# Antibody Fv substitutions against F0F1 ATP synthase subunit alpha

Target, from gammaproteobacterial F0F1 ATP synthase subunit alpha: MTELLKQKQYAPMSVAQQGLVLFAAERGYLEDVELAKIGSFEAALLAYVDRDHAPLMQEINQTGGYNDEIEGKLKAILDSFKATQSW

Starting Fv: VH: QVQLVQSGAEVKKPGASVKVSCKASGYDVNKYFLNWMRQAPGQGLEWMGWIFPRFGAAKYADKFQGRVTFTLDTSISTAYMELSRLRSDDTAVYYCARSDMRRLSFEYWGQGTLVTVSS VL: DVVMTQSPLSLPVTLGQPASISCRSSQSVVSSLGNNYLHWYLQKPGQSPQLLIYKASNRASGVPDRFSGSGSGTDFTLKISRVEAEDVGVYYCMQSLHTPRTFGQGTKLEIK

Co-folded model of the target and the binder:
């Protein structure tokens, strides 16, 4: 019962969403996030990009890859998220 | 207690493949990177890449791209590193090691698996 | 690839005396948040590597306080204030900001 409800509540993460989370981890954006708050950081970040950066997320999902320009945009998104949002 | 237990030593001929296992226990494998390194006899350490089990994502050092594959069987919490088209200079001790998303240091290491490639 | 250069490569030390190992990276290992992704490992004879210092200056759990790390950017130092017999082995620095992750050549510490 609980596992079926959890599966309905958790939509699979897109390629772009997974990539953003891994980018954040690999580039040190999680270093100042309390361990207990990693999950809420992730949820808040994904809500932020779905709200404010949907066209970029769609582009990444369609192409399935990165380049230097896209990485630069992800860096800017993470810098802005951490400067303007809470989690 | 976190443990990473690797499969036993292997002897292979050039051109063959090897699959080394790393059984993880004592933590949620979906929350951490699992890294693979190797160390040729008398030499330093070389990073081969990582797998992130939650997403099934892997990253490989360019040197190994096309020859190495990382997989994980979540039902038994066991990661695998398969290296194909073996050469004599692939002789090394292979290590798995866990890193977390915050520090990216390798906190826990497996005991190592010696792979010897000789004709 | 970011090249990590250690000095010295061989370090004979008298018991009880200090030791110092340098690690220099060919590129900055500082994140945009100002943290240094430089780590130190000790590989004792016949063993797997073990983490000593993470992010330049943070001691890993269980590591004696005679070990300390310092430095930033591209220039890092590991110090042992008083060398003990159990400190024998090969010391490696490693950076984890850039792909591939890369290690220094190793510094072999021996008691003379």
């Amino acid at each position: 019962m609980t596992e079926l409800l959890k599966q309905k509540q958790y939509a699979p993460m897109s390629v772009a969403q997974q990539g953003l989370v891994l980018f954040a981890a690999e580039r040190g954006y999680l270093e100042d996030v309390e361990l207990a708050k990693i999950g809420s950081f992730e949820a808040a970040l994904l809500a932020y990009v779905d709200r404010d950066h949907a066209p970029l997320m769609q582009e990444i999902n369609q192409t399935g890859g990165y380049n230097d320009e896209i990485e630069g945009k992800l860096k800017a998104i993470l810098d802005s998220f951490k400067a303007t949002q809470s989690w | 207690q976190v443990q990473l237990v690797q499969s036993g030593a292997e002897v292979k001929k050039p051109g063959a493949s090897v699959k080394v296992s790393c059984k993880a226990s004592g933590y949620d494998v979906n929350k951490y990177f699992l890294n693979w390194m190797r160390q040729a006899p008398g030499q330093g350490l070389e990073w081969m890449g990582w797998i992130f089990p939650r997403f099934g994502a892997a990253k490989y050092a360019d040197k190994f791209q096309g020859r190495v594959t990382f997989t994980l069987d979540t039902s038994i919490s066991t990661a695998y590193m398969e290296l194909s088209r073996l050469r004599s200079d692939d002789t090394a001790v292979y290590y798995c090691a866990r890193s977390d998303m915050r520090r990216l240091s390798f906190e826990y290491w497996g005991q190592g698996t010696l792979v010897t490639v000789s004709s | 690839d970011v090249v990590m250069t250690q000095s010295p490569l061989s370090l004979p030390v008298t018991l009880g005396q200090p030791a110092s190992i340098s690690c220099r990276s060919s590129q900055s290992v500082v994140s945009s948040l100002g943290n240094n992704y430089l780590h130190w490992y000790l590989q004792k004879p016949g063993q797997s590597p073990q983490l000593l210092i993470y992010k330049a200056s943070n001691r890993a759990s269980g590591v004696p306080d005679r070990f300390s790390g310092s430095g930033s950017g591209t220039d890092f130092t590991l110090k042992i204030s008083r060398v003990e017999a159990e400190d024998v082995g090969v010391y490696y620095c490693m950076q984890s900001l850039h792909t591939p992750r890369t290690f220094g050549q190793g510094t072999k510490l021996e008691i003379k």

The site is largely helical. Target residues M13, V21, L22, A25, L30, L35 and I38 provide nonpolar surface, met mainly by the VH loops. Three target glutamates also take part: E42 faces VH, E31 faces VL, and E26 meets both.

Binder residues are marked VH or VL, and unmarked residues belong to the target. Numbering is sequential along each chain and follows no antibody scheme. All structures and binding outcomes here come from a model, and none is measured. Each step makes one substitution in the baseline, the best design up to that point.

1. VH F55→P replaces a CDR-H2 ring that lies against M13, Q18, V21 and L22. Predicted binding is much weaker, and the baseline stays. The model cannot place this variant reliably, so its contacts are unknown. Proline probably leaves much of the patch uncovered and may also distort the loop.

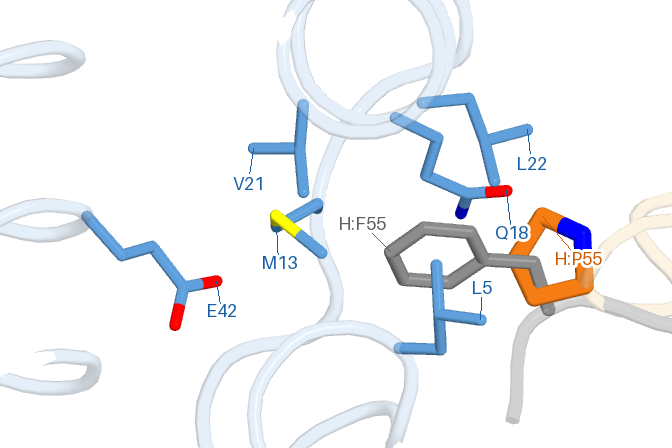
VH F55→P near target M13, Q18, V21 and L22, with the old side chain in gray, the new one in orange and target residues in blue. Here and below, any dashes link polar atoms that lie close in one sampled model; the text goes by what most predictions agree on, which may be fewer bonds.

2. VL T99→E alters a CDR-L3 residue that only grazes E26. The variant comes out behind in the prediction and is dropped. No dependable binding geometry emerges, but repulsion between the new carboxylate and E26 is a plausible cause.

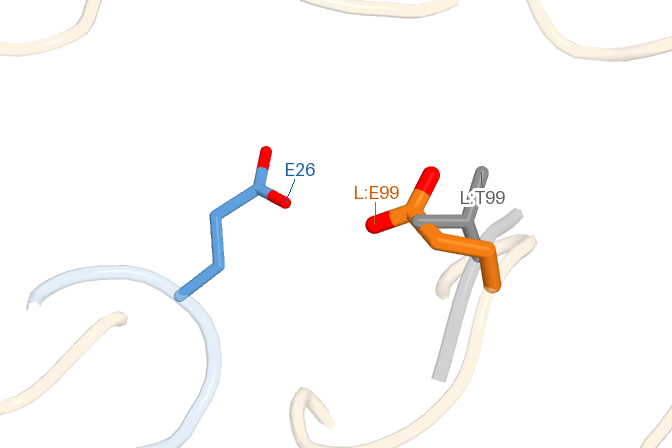
VL T99→E beside target E26.

3. VL L33→N puts an amide in place of a CDR-L1 leucine that rests on E31. Predicted affinity is essentially unchanged, and the baseline keeps leucine. The asparagine hydrogen-bonds to E31, while VL S32 loses its hydrogen bond to Y29. The gains and losses may simply cancel.

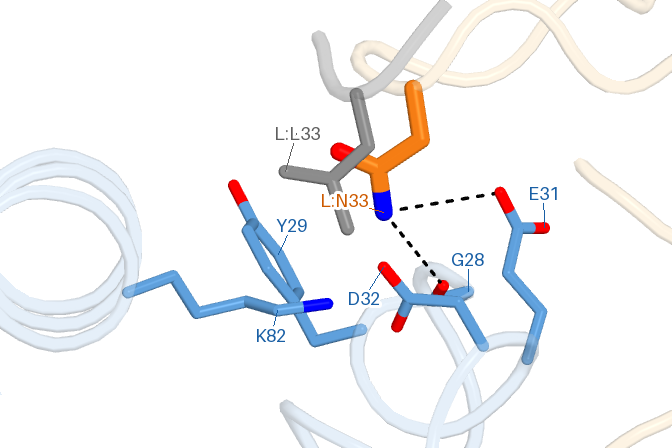
VL L33→N with target G28, Y29, E31 and D32.

4. VH R102→V changes a CDR-H3 arginine that contacts L30, L35 and I38 and hydrogen-bonds to the backbone of V33. The modelled interface improves, and this variant becomes the baseline. Valine keeps those nonpolar contacts, adds one with E31 and gives up the hydrogen bond. A compact hydrophobic side chain probably suits this patch better than a long, flexible one whose charge is costly to shield from water.

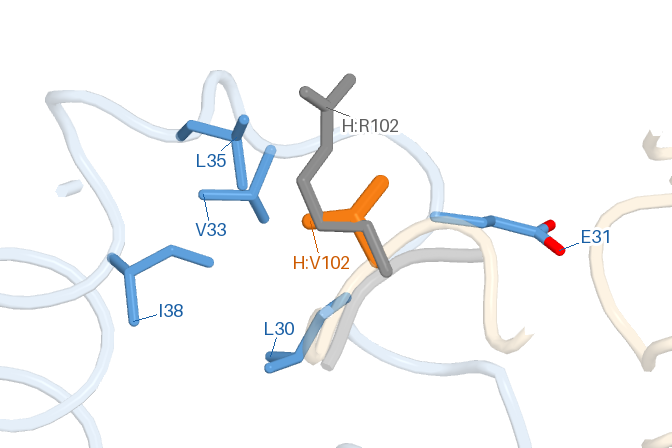
VH R102→V among target L30, E31, V33, L35 and I38.

5. VL Y37→F removes the hydroxyl from a CDR-L1 tyrosine that sits against G28 and E31 and hydrogen-bonds to E31. Predicted binding is stronger, so the substitution is carried forward. The ring still touches both residues, although the hydrogen bond is gone, as is the salt bridge from VL R101 to E26. These contacts do not explain the gain. One possibility is that the hydroxyl costs more to bury than its bond repays.

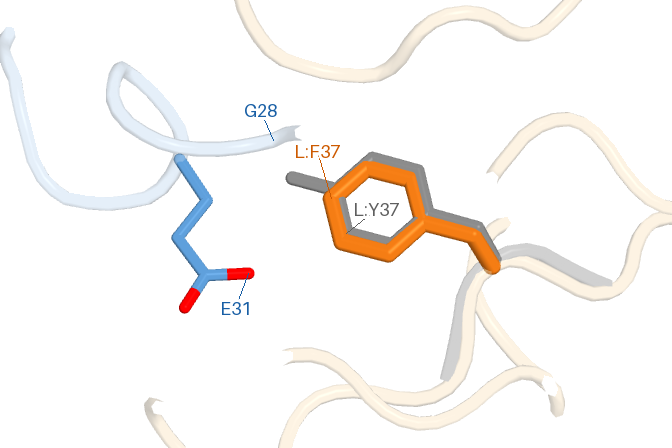
VL Y37→F next to target G28 and E31.

6. VH M101→Y exchanges a CDR-H3 methionine that touches A25, L30 and I38 in the baseline. The predicted effect is strongly negative, and methionine stays. Tyrosine reaches the same residues, while VH L104 loses contact with E26, a small difference for so large a decline. The rigid, bulky ring may fit poorly in a space to which methionine can adapt.

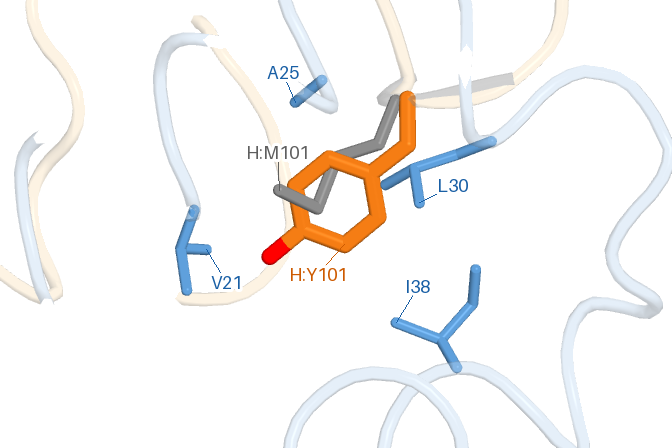
VH M101→Y with target V21, A25, L30 and I38.

7. VH F55→L puts an aliphatic side chain in place of the ring covering M13, Q18, V21 and L22. Predicted affinity is much lower, and the baseline is unchanged. Leucine retains M13, V21 and L22 but no longer reaches Q18. Hydrophobicity alone appears insufficient, and the size and flat face of the ring probably matter.

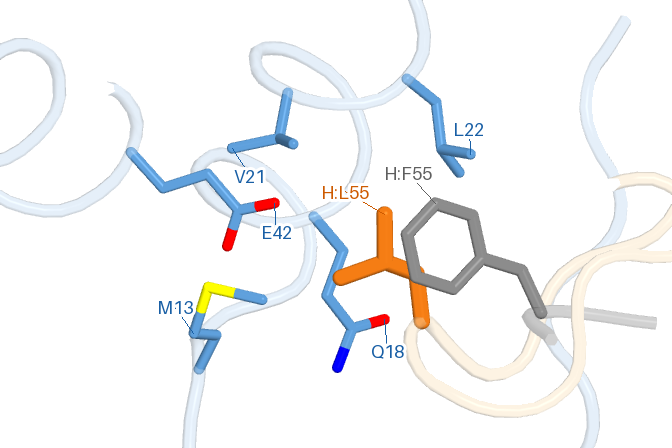
VH F55→L against target M13, Q18, V21 and L22.

8. VH F55→H offers a smaller, polar ring where phenylalanine meets M13, Q18, V21 and L22. It comes out far behind in the prediction and is set aside. The modelled complex is too uncertain to read contacts from. Histidine's ring nitrogens need polar partners, which this mostly nonpolar patch is unlikely to supply.

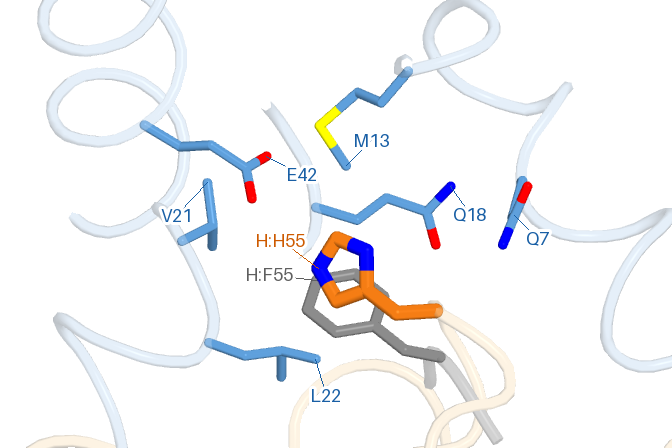
VH F55→H near target M13, Q18, V21 and L22.

9. VH R54→K changes the basic group of a CDR-H2 residue that forms a salt bridge with E42. Predicted binding is weaker, so arginine remains. Lysine makes the salt bridge too, which leaves the difference unexplained by contacts. Arginine's longer reach and broad guanidinium group may pair with the carboxylate in a better geometry.

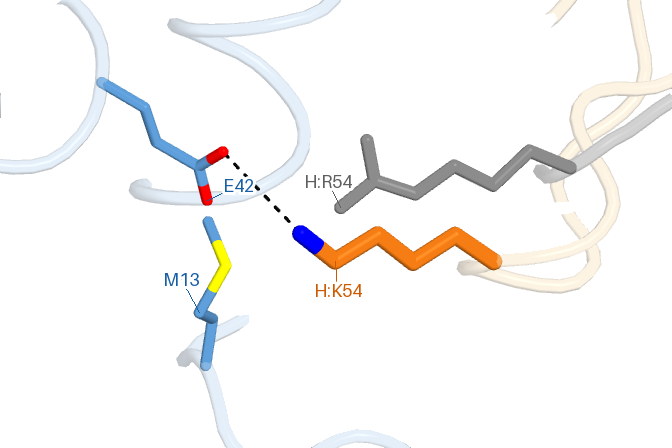
VH R54→K with target M13 and E42.

10. VH K59→Y replaces a CDR-H2 lysine that lies along E26 and forms a salt bridge with it. The modelled interface deteriorates sharply, and the variant is discarded. Tyrosine makes no lasting contact with the target. Loss of the charge pair is the likely reason, especially as VL R101 has no salt bridge to E26 in this baseline.

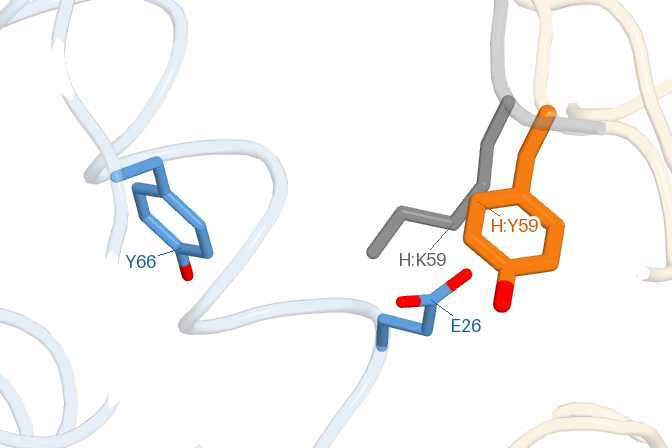
VH K59→Y with target E26 and Y66.

11. VH L104→I moves the branch point of a CDR-H3 side chain that touches E26. Predicted affinity is far lower, and leucine is retained. Isoleucine only brushes A25, and VH M101 loses contact with I38, although VL R101 regains its salt bridge with E26. Branching next to the backbone may shift CDR-H3 and disturb the fit of nearby residues.

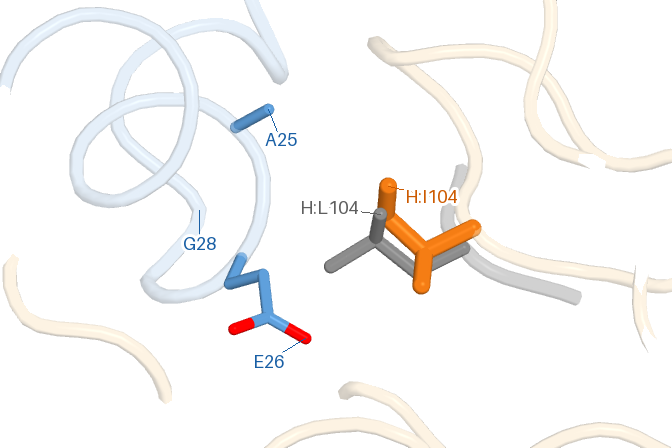
VH L104→I beside target A25, E26 and G28.

12. VH F55→R brings a positive charge to the position that contacts M13, Q18, V21 and L22. The predicted effect is large and negative, leaving the baseline as it is. The model settles on no trustworthy arrangement of the complex. Taken with proline, leucine and histidine, this result suggests that the patch needs a side chain that is at once large, flat and nonpolar.

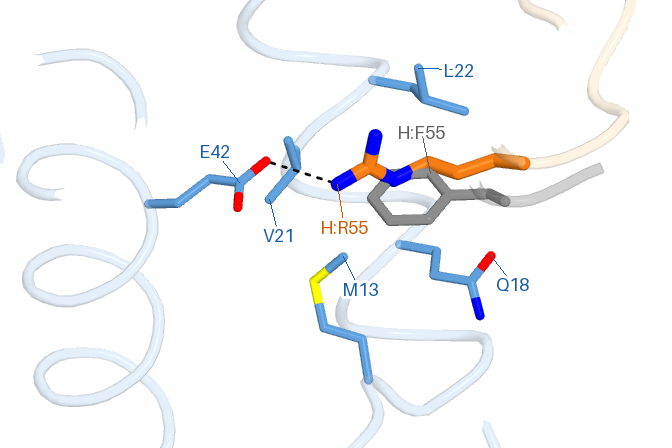
VH F55→R near target M13, Q18, V21, L22 and E42.

13. VH D100→E adds a methylene to a CDR-H3 aspartate that rests against L35. Predicted binding is much weaker, and the substitution is not kept. The placement on the target is unreliable, so contacts offer no explanation. Since the charge is the same, side-chain length or an effect on loop shape is the more likely cause.

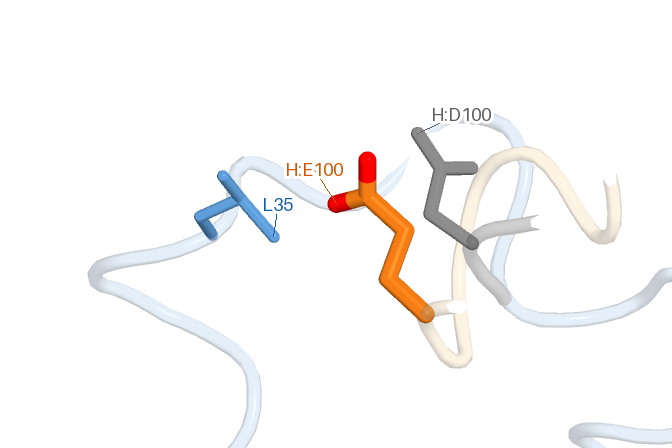
VH D100→E next to target L35.

14. VL S31→T adds a methyl group to a CDR-L1 serine that hydrogen-bonds to E31. The variant comes out ahead in the prediction and becomes the baseline. Threonine keeps the hydrogen bond and also nestles against E31, while VH L104 loses its contact with E26. The gain probably comes from adding close contact without sacrificing the hydroxyl.

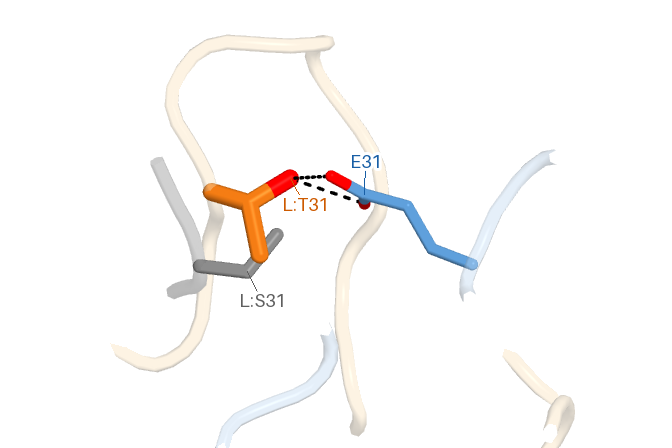
VL S31→T beside target E31.

15. VL R101→Y replaces a CDR-L3 arginine that now hydrogen-bonds to the backbone of E26. The modelled interface deteriorates, so arginine stays. Tyrosine has no consistent target contact, and both VH W50 and VL T99 lose hydrogen bonds to E26, while VL K55 gains one to the backbone of E31. The arginine seems to help organize the polar network around E26.

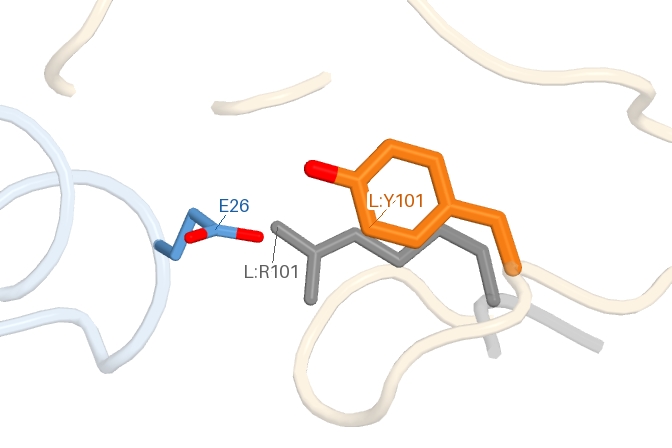
VL R101→Y with target E26.

16. VH D100→G removes the aspartate side chain that touches L35. Predicted affinity is much lower, and the baseline stands. Glycine does not engage the target steadily, and VH M101 loses contact with I38. As both lengthening and removing the side chain are costly, aspartate may help hold CDR-H3 in a shape that fits the site.

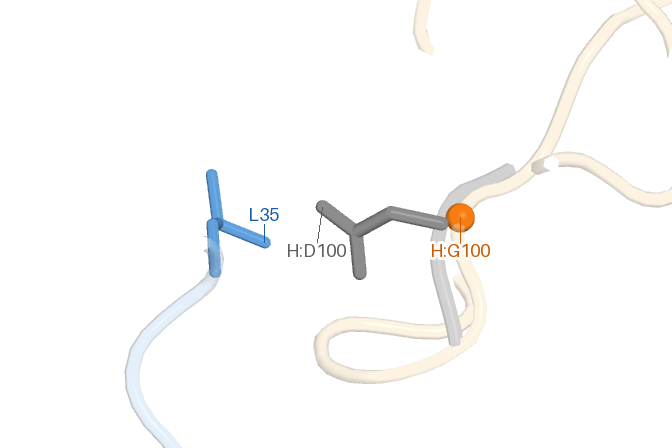
VH D100→G near target L35.

The best design overall carries VH R102→V, VL Y37→F and VL S31→T. Its predicted binding is much stronger than that of the starting Fv, and its interface is modelled with confidence.

Final Fv: VH: QVQLVQSGAEVKKPGASVKVSCKASGYDVNKYFLNWMRQAPGQGLEWMGWIFPRFGAAKYADKFQGRVTFTLDTSISTAYMELSRLRSDDTAVYYCARSDMVRLSFEYWGQGTLVTVSS VL: DVVMTQSPLSLPVTLGQPASISCRSSQSVVTSLGNNFLHWYLQKPGQSPQLLIYKASNRASGVPDRFSGSGSGTDFTLKISRVEAEDVGVYYCMQSLHTPRTFGQGTKLEIK

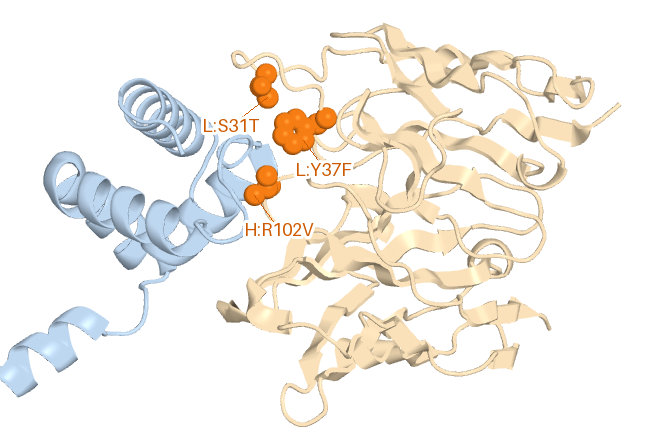
The whole final complex, with the target in pale blue, the binder in pale orange and the side chains that differ from the start as orange spheres.

Against this target, the predictions favor closely fitted nonpolar side chains on the hydrophobic surface. VH F55 covers M13, Q18, V21 and L22, and every replacement tried there does far worse. VH F33, VH W50 and VH F52 also gather around L22, though no step tests them. Across A25, L30, L35 and I38, the preference is for flexible methionine at VH 101 and compact valine at VH 102. Aspartate at VH 100 and leucine at VH 104 are favored alongside them, possibly for loop shape.

At the target's glutamates, the predictions favor different partners. E42 pairs with arginine at VH 54, and E26 with lysine at VH 59, supported by hydrogen bonds from VH W50, VL T99 and VL R101. E31 is served by neutral residues that mix hydrogen bonding with close packing: VL T31, VL N35 and VL F37, with either leucine or asparagine at VL 33.

The predictions argue against adding an acid beside E26, trading its basic partners for tyrosine, or placing a bulky ring at VH 101. They also caution against treating conservative substitutions as safe, since VH R54→K, VH D100→E and VH L104→I all lower predicted affinity. Fit appears to matter more here than preserving every hydrogen bond.